# Mutating an antibody against an Lrp/AsnC family regulator

The target is an Lrp/AsnC family transcriptional regulator from Euryarchaeota.

Target sequence: MNMLDETDKKILEMLMENSRMTYADIARKLGISEATIFKRIKKLKDEGVIEYFTLQVDPSKIGRDVCLSIGMTVNPVLLDKIAKKLSNFDEVSEVYITVGEHNIIAHALIKDNDAFNEFLMNKIYKLEGITKIDINIILKKLKARIKL

Starting antibody Fv, numbered sequentially along each chain: VH: EVQLQQSGPELVQPGASVKISCKTSGYTDVFLYMHWVKQSHGKSLEWIGGILTEFDKTSYKQSFKDKATLTVDKSSSTAYMELNSLTSEDSAVYYCATNTLEYWGQGTLVTVSA VL: DILLTQSPAILSVSPGERVSFSCRASQSVSKDLHWFQQRINGSPRLLIEYANILGSGIPSRFSGSGSGTDFTLTINSVESEDIADYYCQQSYSVPETFGSGTKLEIK

Co-folded model of the target and the binder:
Amino acid sequence: MNMLDETDKKILEMLMENSRMTYADIARKLGISEATIFKRIKKLKDEGVIEYFTLQVDPSKIGRDVCLSIGMTVNPVLLDKIAKKLSNFDEVSEVYITVGEHNIIAHALIKDNDAFNEFLMNKIYKLEGITKIDINIILKKLKARIKL
Amino acid sequence: EVQLQQSGPELVQPGASVKISCKTSGYTDVFLYMHWVKQSHGKSLEWIGGILTEFDKTSYKQSFKDKATLTVDKSSSTAYMELNSLTSEDSAVYYCATNTLEYWGQGTLVTVSA
Amino acid sequence: DILLTQSPAILSVSPGERVSFSCRASQSVSKDLHWFQQRINGSPRLLIEYANILGSGIPSRFSGSGSGTDFTLTINSVESEDIADYYCQQSYSVPETFGSGTKLEIK
């Protein structure tokens, strides 16, 4: 078990705020060498603390105006299979196997109301094993960041 | 276990109609999409259409829109496909299958006499 | 309509060999490509769904891969019971379509 020290946490906080910071910039702000920053970030990647680098986009600015949260109760025998099928849909951005009223929660980013109906009729309603479904339209996303 | 039982073989004359049944047992899901598929002797499979049974919503391949009519009787858990104005080109085995084609009926042979 | 091209039309192999079936779509079908086995006088049997998800009750010697336009079904070690026709099928767009099939023969 590798624990994060304060230097690791500061590096992560800087990269979470701006992942395009150079190792030189991080080193200067922390008062340590670039070589140390390089080794620390490599360790964080190798241990899987940093999973990958990507970017966050506003779905509405890429033509995805309808955001859904979909709760499903699925026959437990089919649970892993249905979760994998959901993960293969381009409209679906997140899939969770959960404990509670639902055993799958998925989020989807949909173009518009016509595409929403099409997604339900052609994909969701064709899935096997669904015994209950609740669909919520997400009106606003207020927070989606990890704070250390 | 899910089973699909189709009606038996049909020998019919040109111009007649036939109605094939597909009875589902052991199926407990909220949604069922029933596909219908044609297979002419020695040839590949051809999708005819499907029906989302909860909403009676049909979808057809364009070439079958005037040939096939898909219906469902929810009280008997039976889906139907009616083929009209039969010709020798309609002689084939016809299958019903569920959702992502995971369960198939045994097939119904339709033979249109010359 | 999306055309699915299967190659080769016939595969002839010895028991225990690894065999691969090819399916190419005329346009992207994402991962909405499925594989079926049909033995003589039998109904089609689902082998692989969504490119790489093994169907219920299907032996682990079957596997699938691919995305977009190029897809592969693989039998790791062919058994005599695997003599059949094999079809790919896409559910990405209406009308759903099937490939022309590949016949597997055992030498």

Every structure and outcome here comes from computation, not from measurement.

## 1. Light p.Ile53Val

With light p.Ile53Val in CDR-L2, the candidate is predicted to bind more weakly than the starting design, which remains the current lead. Light Ile53 rests against target Lys84 and Lys85. Valine is a carbon shorter and may reach their stems less well in this setting, but the mutant cannot be placed reliably.

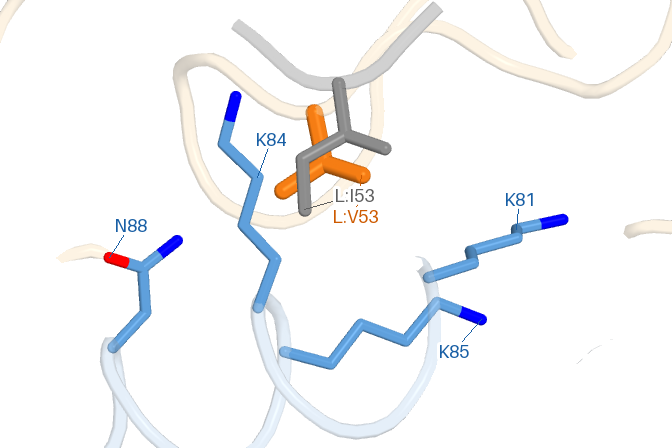
Light p.Ile53Val, with the old side chain gray, the new one orange, and target Lys81, Lys84, Lys85 and Asn88 blue. Only one of the repeated predictions is pictured each time, with dashes for its possible hydrogen bonds; the text goes by what most predictions agree on, which may be fewer bonds.

## 2. Heavy p.Phe31Tyr

Heavy p.Phe31Tyr in CDR-H1 reduces predicted binding and is set aside. The phenylalanine makes hydrophobic contact with target Tyr125 and Ile133. Tyrosine adds a hydroxyl, which the current lead may accommodate poorly, though there is no dependable model to check.

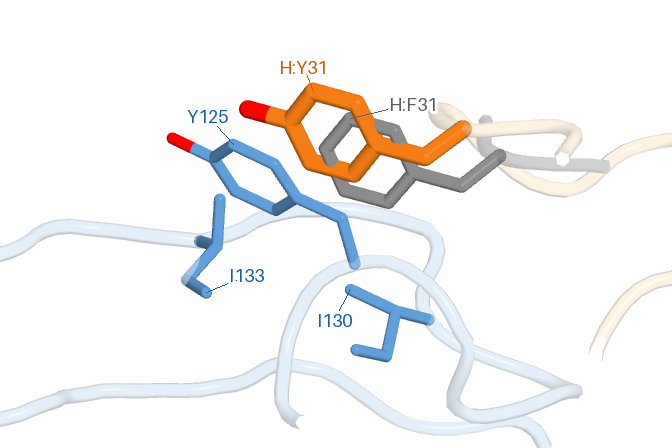
Heavy p.Phe31Tyr beside target Tyr125, Ile130 and Ile133.

## 3. Heavy p.Tyr33Ser / light p.Tyr50Val

The pair heavy p.Tyr33Ser / light p.Tyr50Val makes predicted affinity fall, so neither is kept. Heavy Tyr33 in CDR-H1 lies against target Lys126, and light Tyr50 in CDR-L2 against target Lys85 and Phe89. Smaller side chains plausibly give up that packing, but the new arrangement is uncertain and neither mutation can be blamed alone.

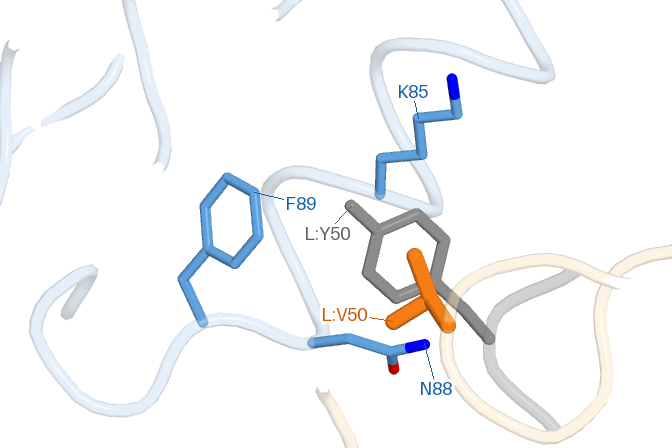
Light p.Tyr50Val near target Lys85, Asn88 and Phe89.

## 4. Light p.Glu49Asp

The framework mutation light p.Glu49Asp leaves predicted binding about unchanged, and the current lead stands. Glutamate forms salt bridges with target Lys81 and Lys85. The shorter aspartate keeps its bridge and packing with Lys85, suggesting that the lost link to Lys81 adds little.

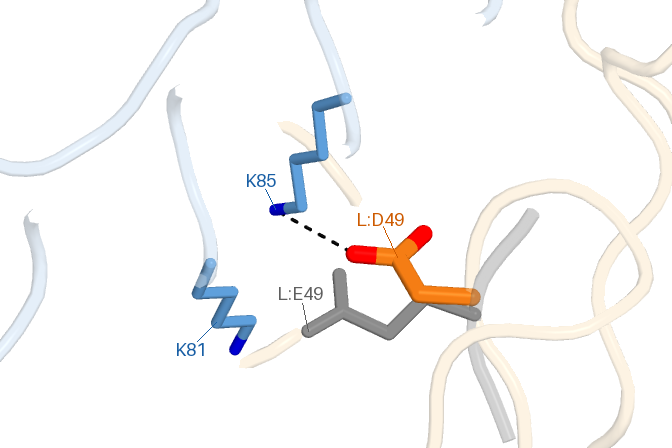
Light p.Glu49Asp with target Lys81 and Lys85.

## 5. Heavy p.Tyr33Asp

With heavy p.Tyr33Asp, predicted affinity falls, and tyrosine stays. An acid might seem a natural partner for target Lys126, but lysine also has a long hydrocarbon stem that a ring can cover. Losing that cover may explain the result, although the candidate has no trustworthy binding geometry.

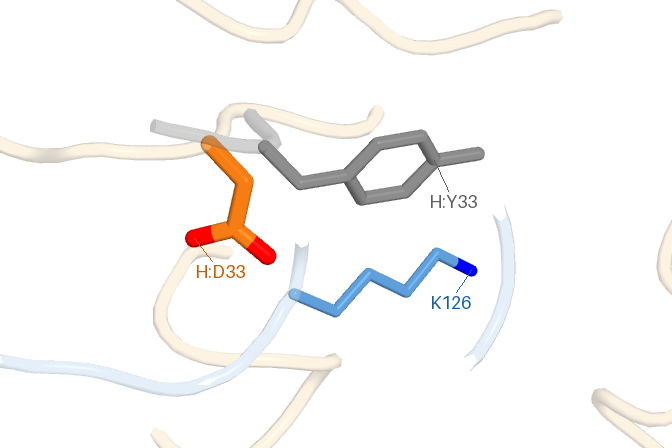
Heavy p.Tyr33Asp next to target Lys126.

## 6. Heavy p.Leu52Trp / light p.Ser30Gln

Carrying heavy p.Leu52Trp / light p.Ser30Gln, this candidate is predicted to bind more tightly and becomes the current lead. In CDR-H2, tryptophan preserves leucine's contacts with target Met121 and Tyr125, and its broad ring also reaches Lys126. In CDR-L1, serine only grazes target Asp90, while glutamine grazes Lys123 too.

Elsewhere, heavy Tyr103 gains a hydrogen bond to target Glu128, light Glu49 no longer sits close to that acid, and heavy Lys57 leaves target Met121. The larger ring is a plausible contributor, but neither mutation is tested alone.

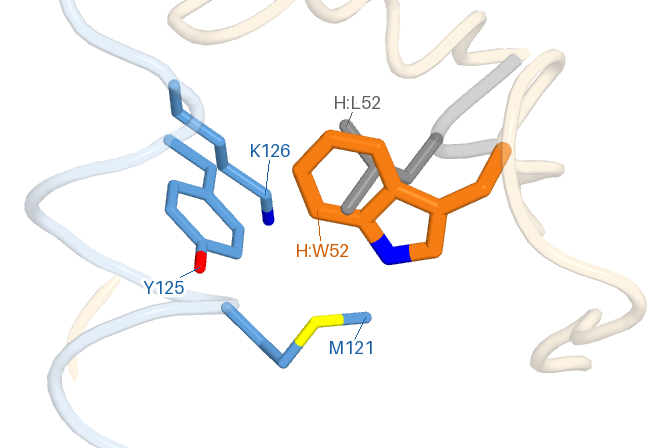
Heavy p.Leu52Trp with target Met121, Tyr125 and Lys126.

## 7. Heavy p.Asp29Asn / heavy p.Phe31Tyr

Together, heavy p.Asp29Asn / heavy p.Phe31Tyr in CDR-H1 improve predicted binding, and both are carried forward. Aspartate touches target Gly129 and hydrogen-bonds to its backbone. Asparagine, whose amide can donate as well as accept, bonds to the backbone of target Tyr125, Leu127, Gly129 and Ile130. Heavy Tyr31 retains the ring contacts with target Tyr125 and Ile133, and light Ser91 gains a backbone hydrogen bond to target Asn122.

The same tyrosine reduces predicted binding in candidate 2. Either asparagine outweighs its cost, or the altered surroundings suit it better.

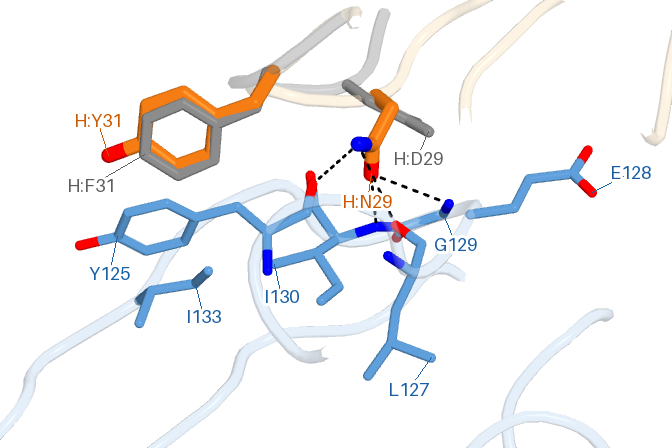
Heavy p.Asp29Asn / heavy p.Phe31Tyr beside target Tyr125, Leu127 through Ile130, and Ile133.

## 8. Light p.Tyr50Arg / light p.Ser91Tyr

After light p.Tyr50Arg / light p.Ser91Tyr, predicted affinity falls steeply, and the pair is dropped. In the current lead, light Tyr50 leans on target Phe89, and light Ser91 in CDR-L3 bonds to target Asn122. Arginine brings positive charge toward a lysine-rich surface, while the new tyrosine may crowd its neighbours. Either could be responsible, and no reliable complex emerges to distinguish them.

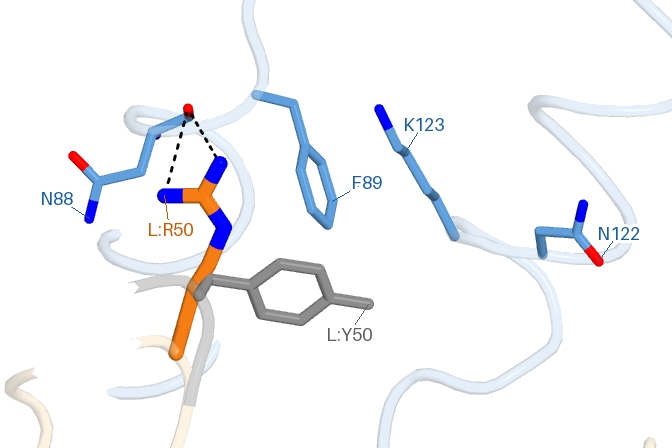
Light p.Tyr50Arg with target Asn88, Phe89, Asn122 and Lys123.

## 9. Heavy p.Asn29Tyr

With heavy p.Asn29Tyr, predicted binding is essentially unchanged, so asparagine is retained. Tyrosine gives up the bonds to the target backbone, but hydrogen-bonds to target Asn75 and lies against it and Glu128 through Thr131. Heavy Tyr31 also gains contact with target Ile130. The new contacts appear to offset the lost ones.

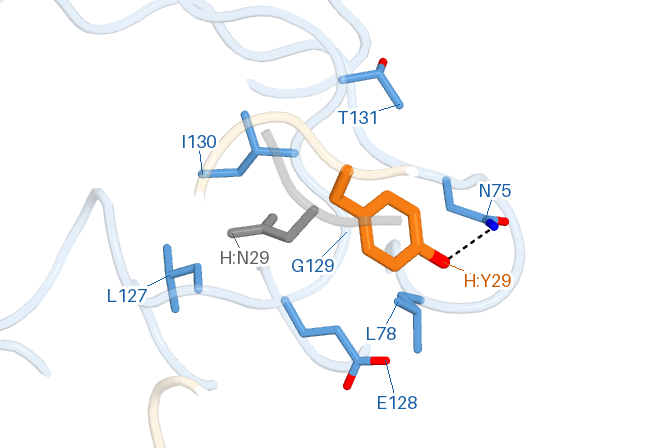
Heavy p.Asn29Tyr near target Asn75, Leu78 and Leu127 through Thr131.

## 10. Heavy p.Tyr27Ser / heavy p.Phe55Ile

The candidate with heavy p.Tyr27Ser / heavy p.Phe55Ile is predicted to bind more weakly and is not adopted. Heavy position 27 in CDR-H1 has no lasting target contact before or after. In CDR-H2, phenylalanine covers target Met121 and Tyr125, whereas isoleucine merely brushes Met121.

Heavy Asn29 also loses its bonds to target Tyr125 and Ile130, and light Asn52 its bond to target Asn88, while heavy Glu102 comes against target Glu128. Lost aromatic packing is a likely cause, though an indirect effect from heavy position 27 is possible.

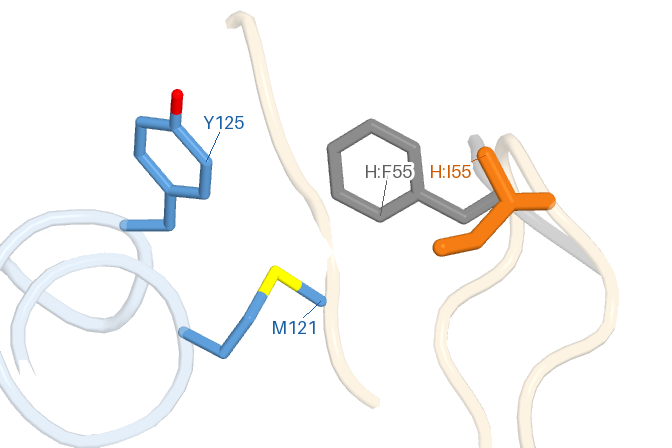
Heavy p.Phe55Ile beside target Met121 and Tyr125.

## 11. Heavy p.Asn29His / light p.Ile53Glu

Combining heavy p.Asn29His / light p.Ile53Glu greatly reduces predicted binding, leaving the current lead in place. Histidine may reproduce neither asparagine's backbone bonds nor tyrosine's packing. Glutamate could pair with target Lys84 or Lys85, but replaces a nonpolar side chain resting on them. The modelled complex is too uncertain to separate these effects.

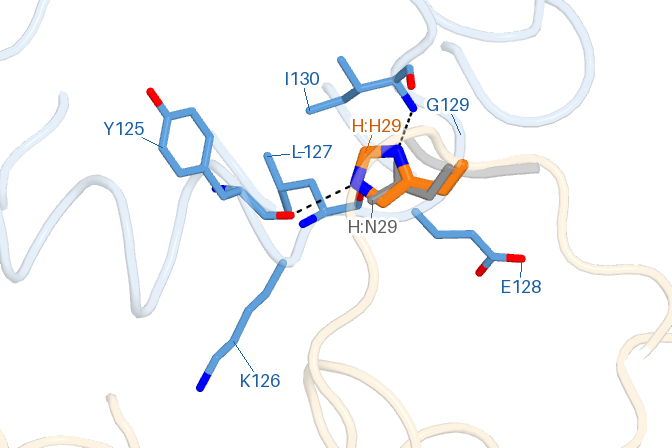
Heavy p.Asn29His alongside target Tyr125 through Ile130.

## 12. Light p.Glu49Asp

Tried on the current lead, light p.Glu49Asp again leaves predicted affinity about level and is not kept. As in candidate 4, the salt bridge to target Lys81 disappears while the bridge and packing with Lys85 persist.

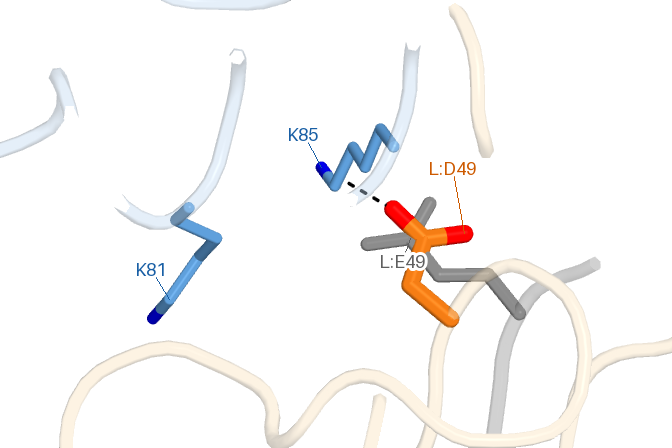
Light p.Glu49Asp near target Lys81 and Lys85.

## 13. Heavy p.Glu102Ser

With heavy p.Glu102Ser in CDR-H3, predicted affinity rises, and the candidate becomes the current lead. Glutamate holds a negative charge close to target Glu128; serine instead touches that acid and hydrogen-bonds to it. Heavy Tyr27 and Thr98 also gain bonds to it, and heavy Asn99 settles against it.

Replacing repulsion with hydrogen bonds seems to outweigh the links lost between heavy Tyr103 and target Glu128, heavy Asn29 and target Tyr125, and light Glu49 and target Lys81.

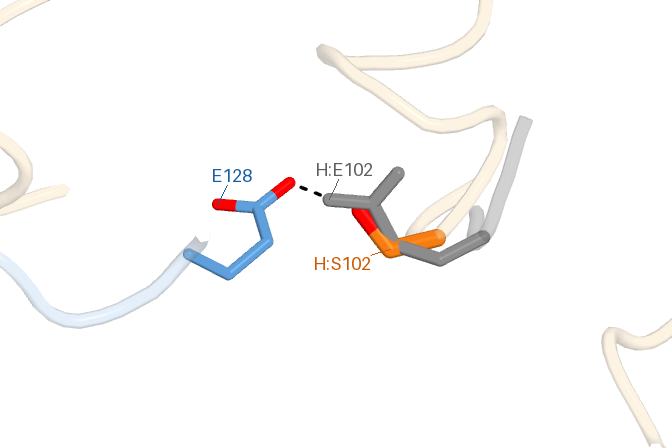
Heavy p.Glu102Ser next to target Glu128.

## 14. Light p.Ile53Val

On the current lead, light p.Ile53Val improves predicted binding and is kept. Valine maintains isoleucine's contacts with target Lys84 and Lys85 and adds Lys81. Light Gln30 gains a hydrogen bond to target Asp90, and light Asn52 a backbone hydrogen bond to target Lys84.

The same mutation has the opposite outcome in candidate 1. Perhaps the intervening mutations let a smaller side chain bring the light chain closer.

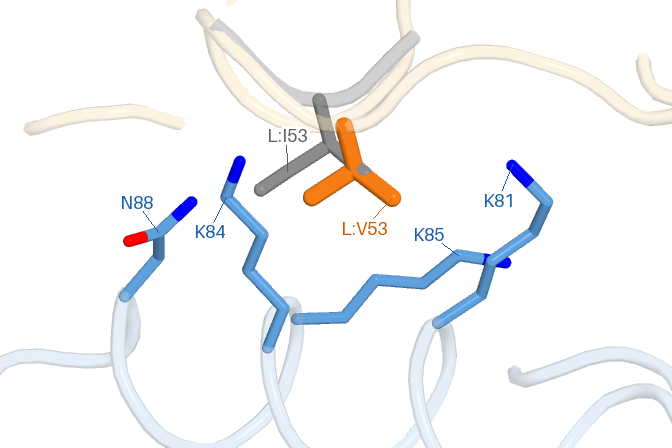
Light p.Ile53Val with target Lys81, Lys84, Lys85 and Asn88.

## The resulting design and what the predictions favor

Candidate 14 is the best overall and is predicted to bind far more tightly than the start. It carries heavy p.Asp29Asn / p.Phe31Tyr / p.Leu52Trp / p.Glu102Ser and light p.Ser30Gln / p.Ile53Val.

Final sequence: VH: EVQLQQSGPELVQPGASVKISCKTSGYTNVYLYMHWVKQSHGKSLEWIGGIWTEFDKTSYKQSFKDKATLTVDKSSSTAYMELNSLTSEDSAVYYCATNTLSYWGQGTLVTVSA VL: DILLTQSPAILSVSPGERVSFSCRASQSVQKDLHWFQQRINGSPRLLIEYANVLGSGIPSRFSGSGSGTDFTLTINSVESEDIADYYCQQSYSVPETFGSGTKLEIK

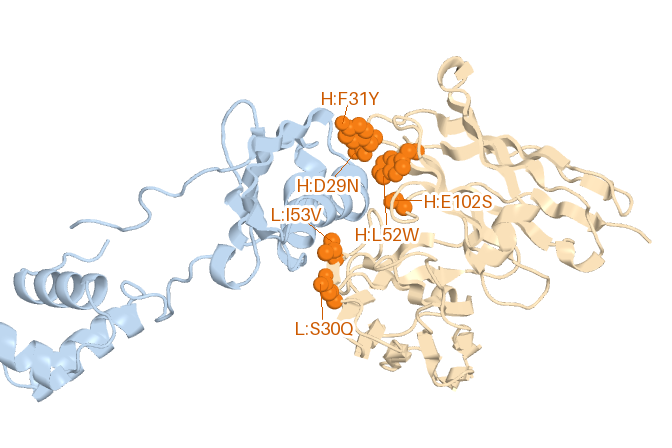
The whole final complex, with the target pale blue, the antibody pale orange and the mutated side chains as orange spheres.

The predictions favor aromatic side chains at heavy 31, 33, 52 and 55, covering target Met121, Tyr125, Lys126 and Ile133. Beside target Glu128, they favor a neutral hydrogen-bond donor, serine, at heavy 102. Heavy 29 can use either asparagine to bond with the target backbone or tyrosine to pack against the same loop.

On the light chain, the favored design has an acid at 49 for target Lys85, with either length serving, tyrosine at 50 against target Phe89, and a nonpolar residue at 53 whose best size depends on context. Light Asp32 and Glu96 pair with target Lys123 and Lys126, though neither is varied.

The predictions argue against shrinking the contacting aromatics or leaving an acid at heavy 102. Charged replacements at light 50 and 53 are also suspect, although each appears only alongside another mutation.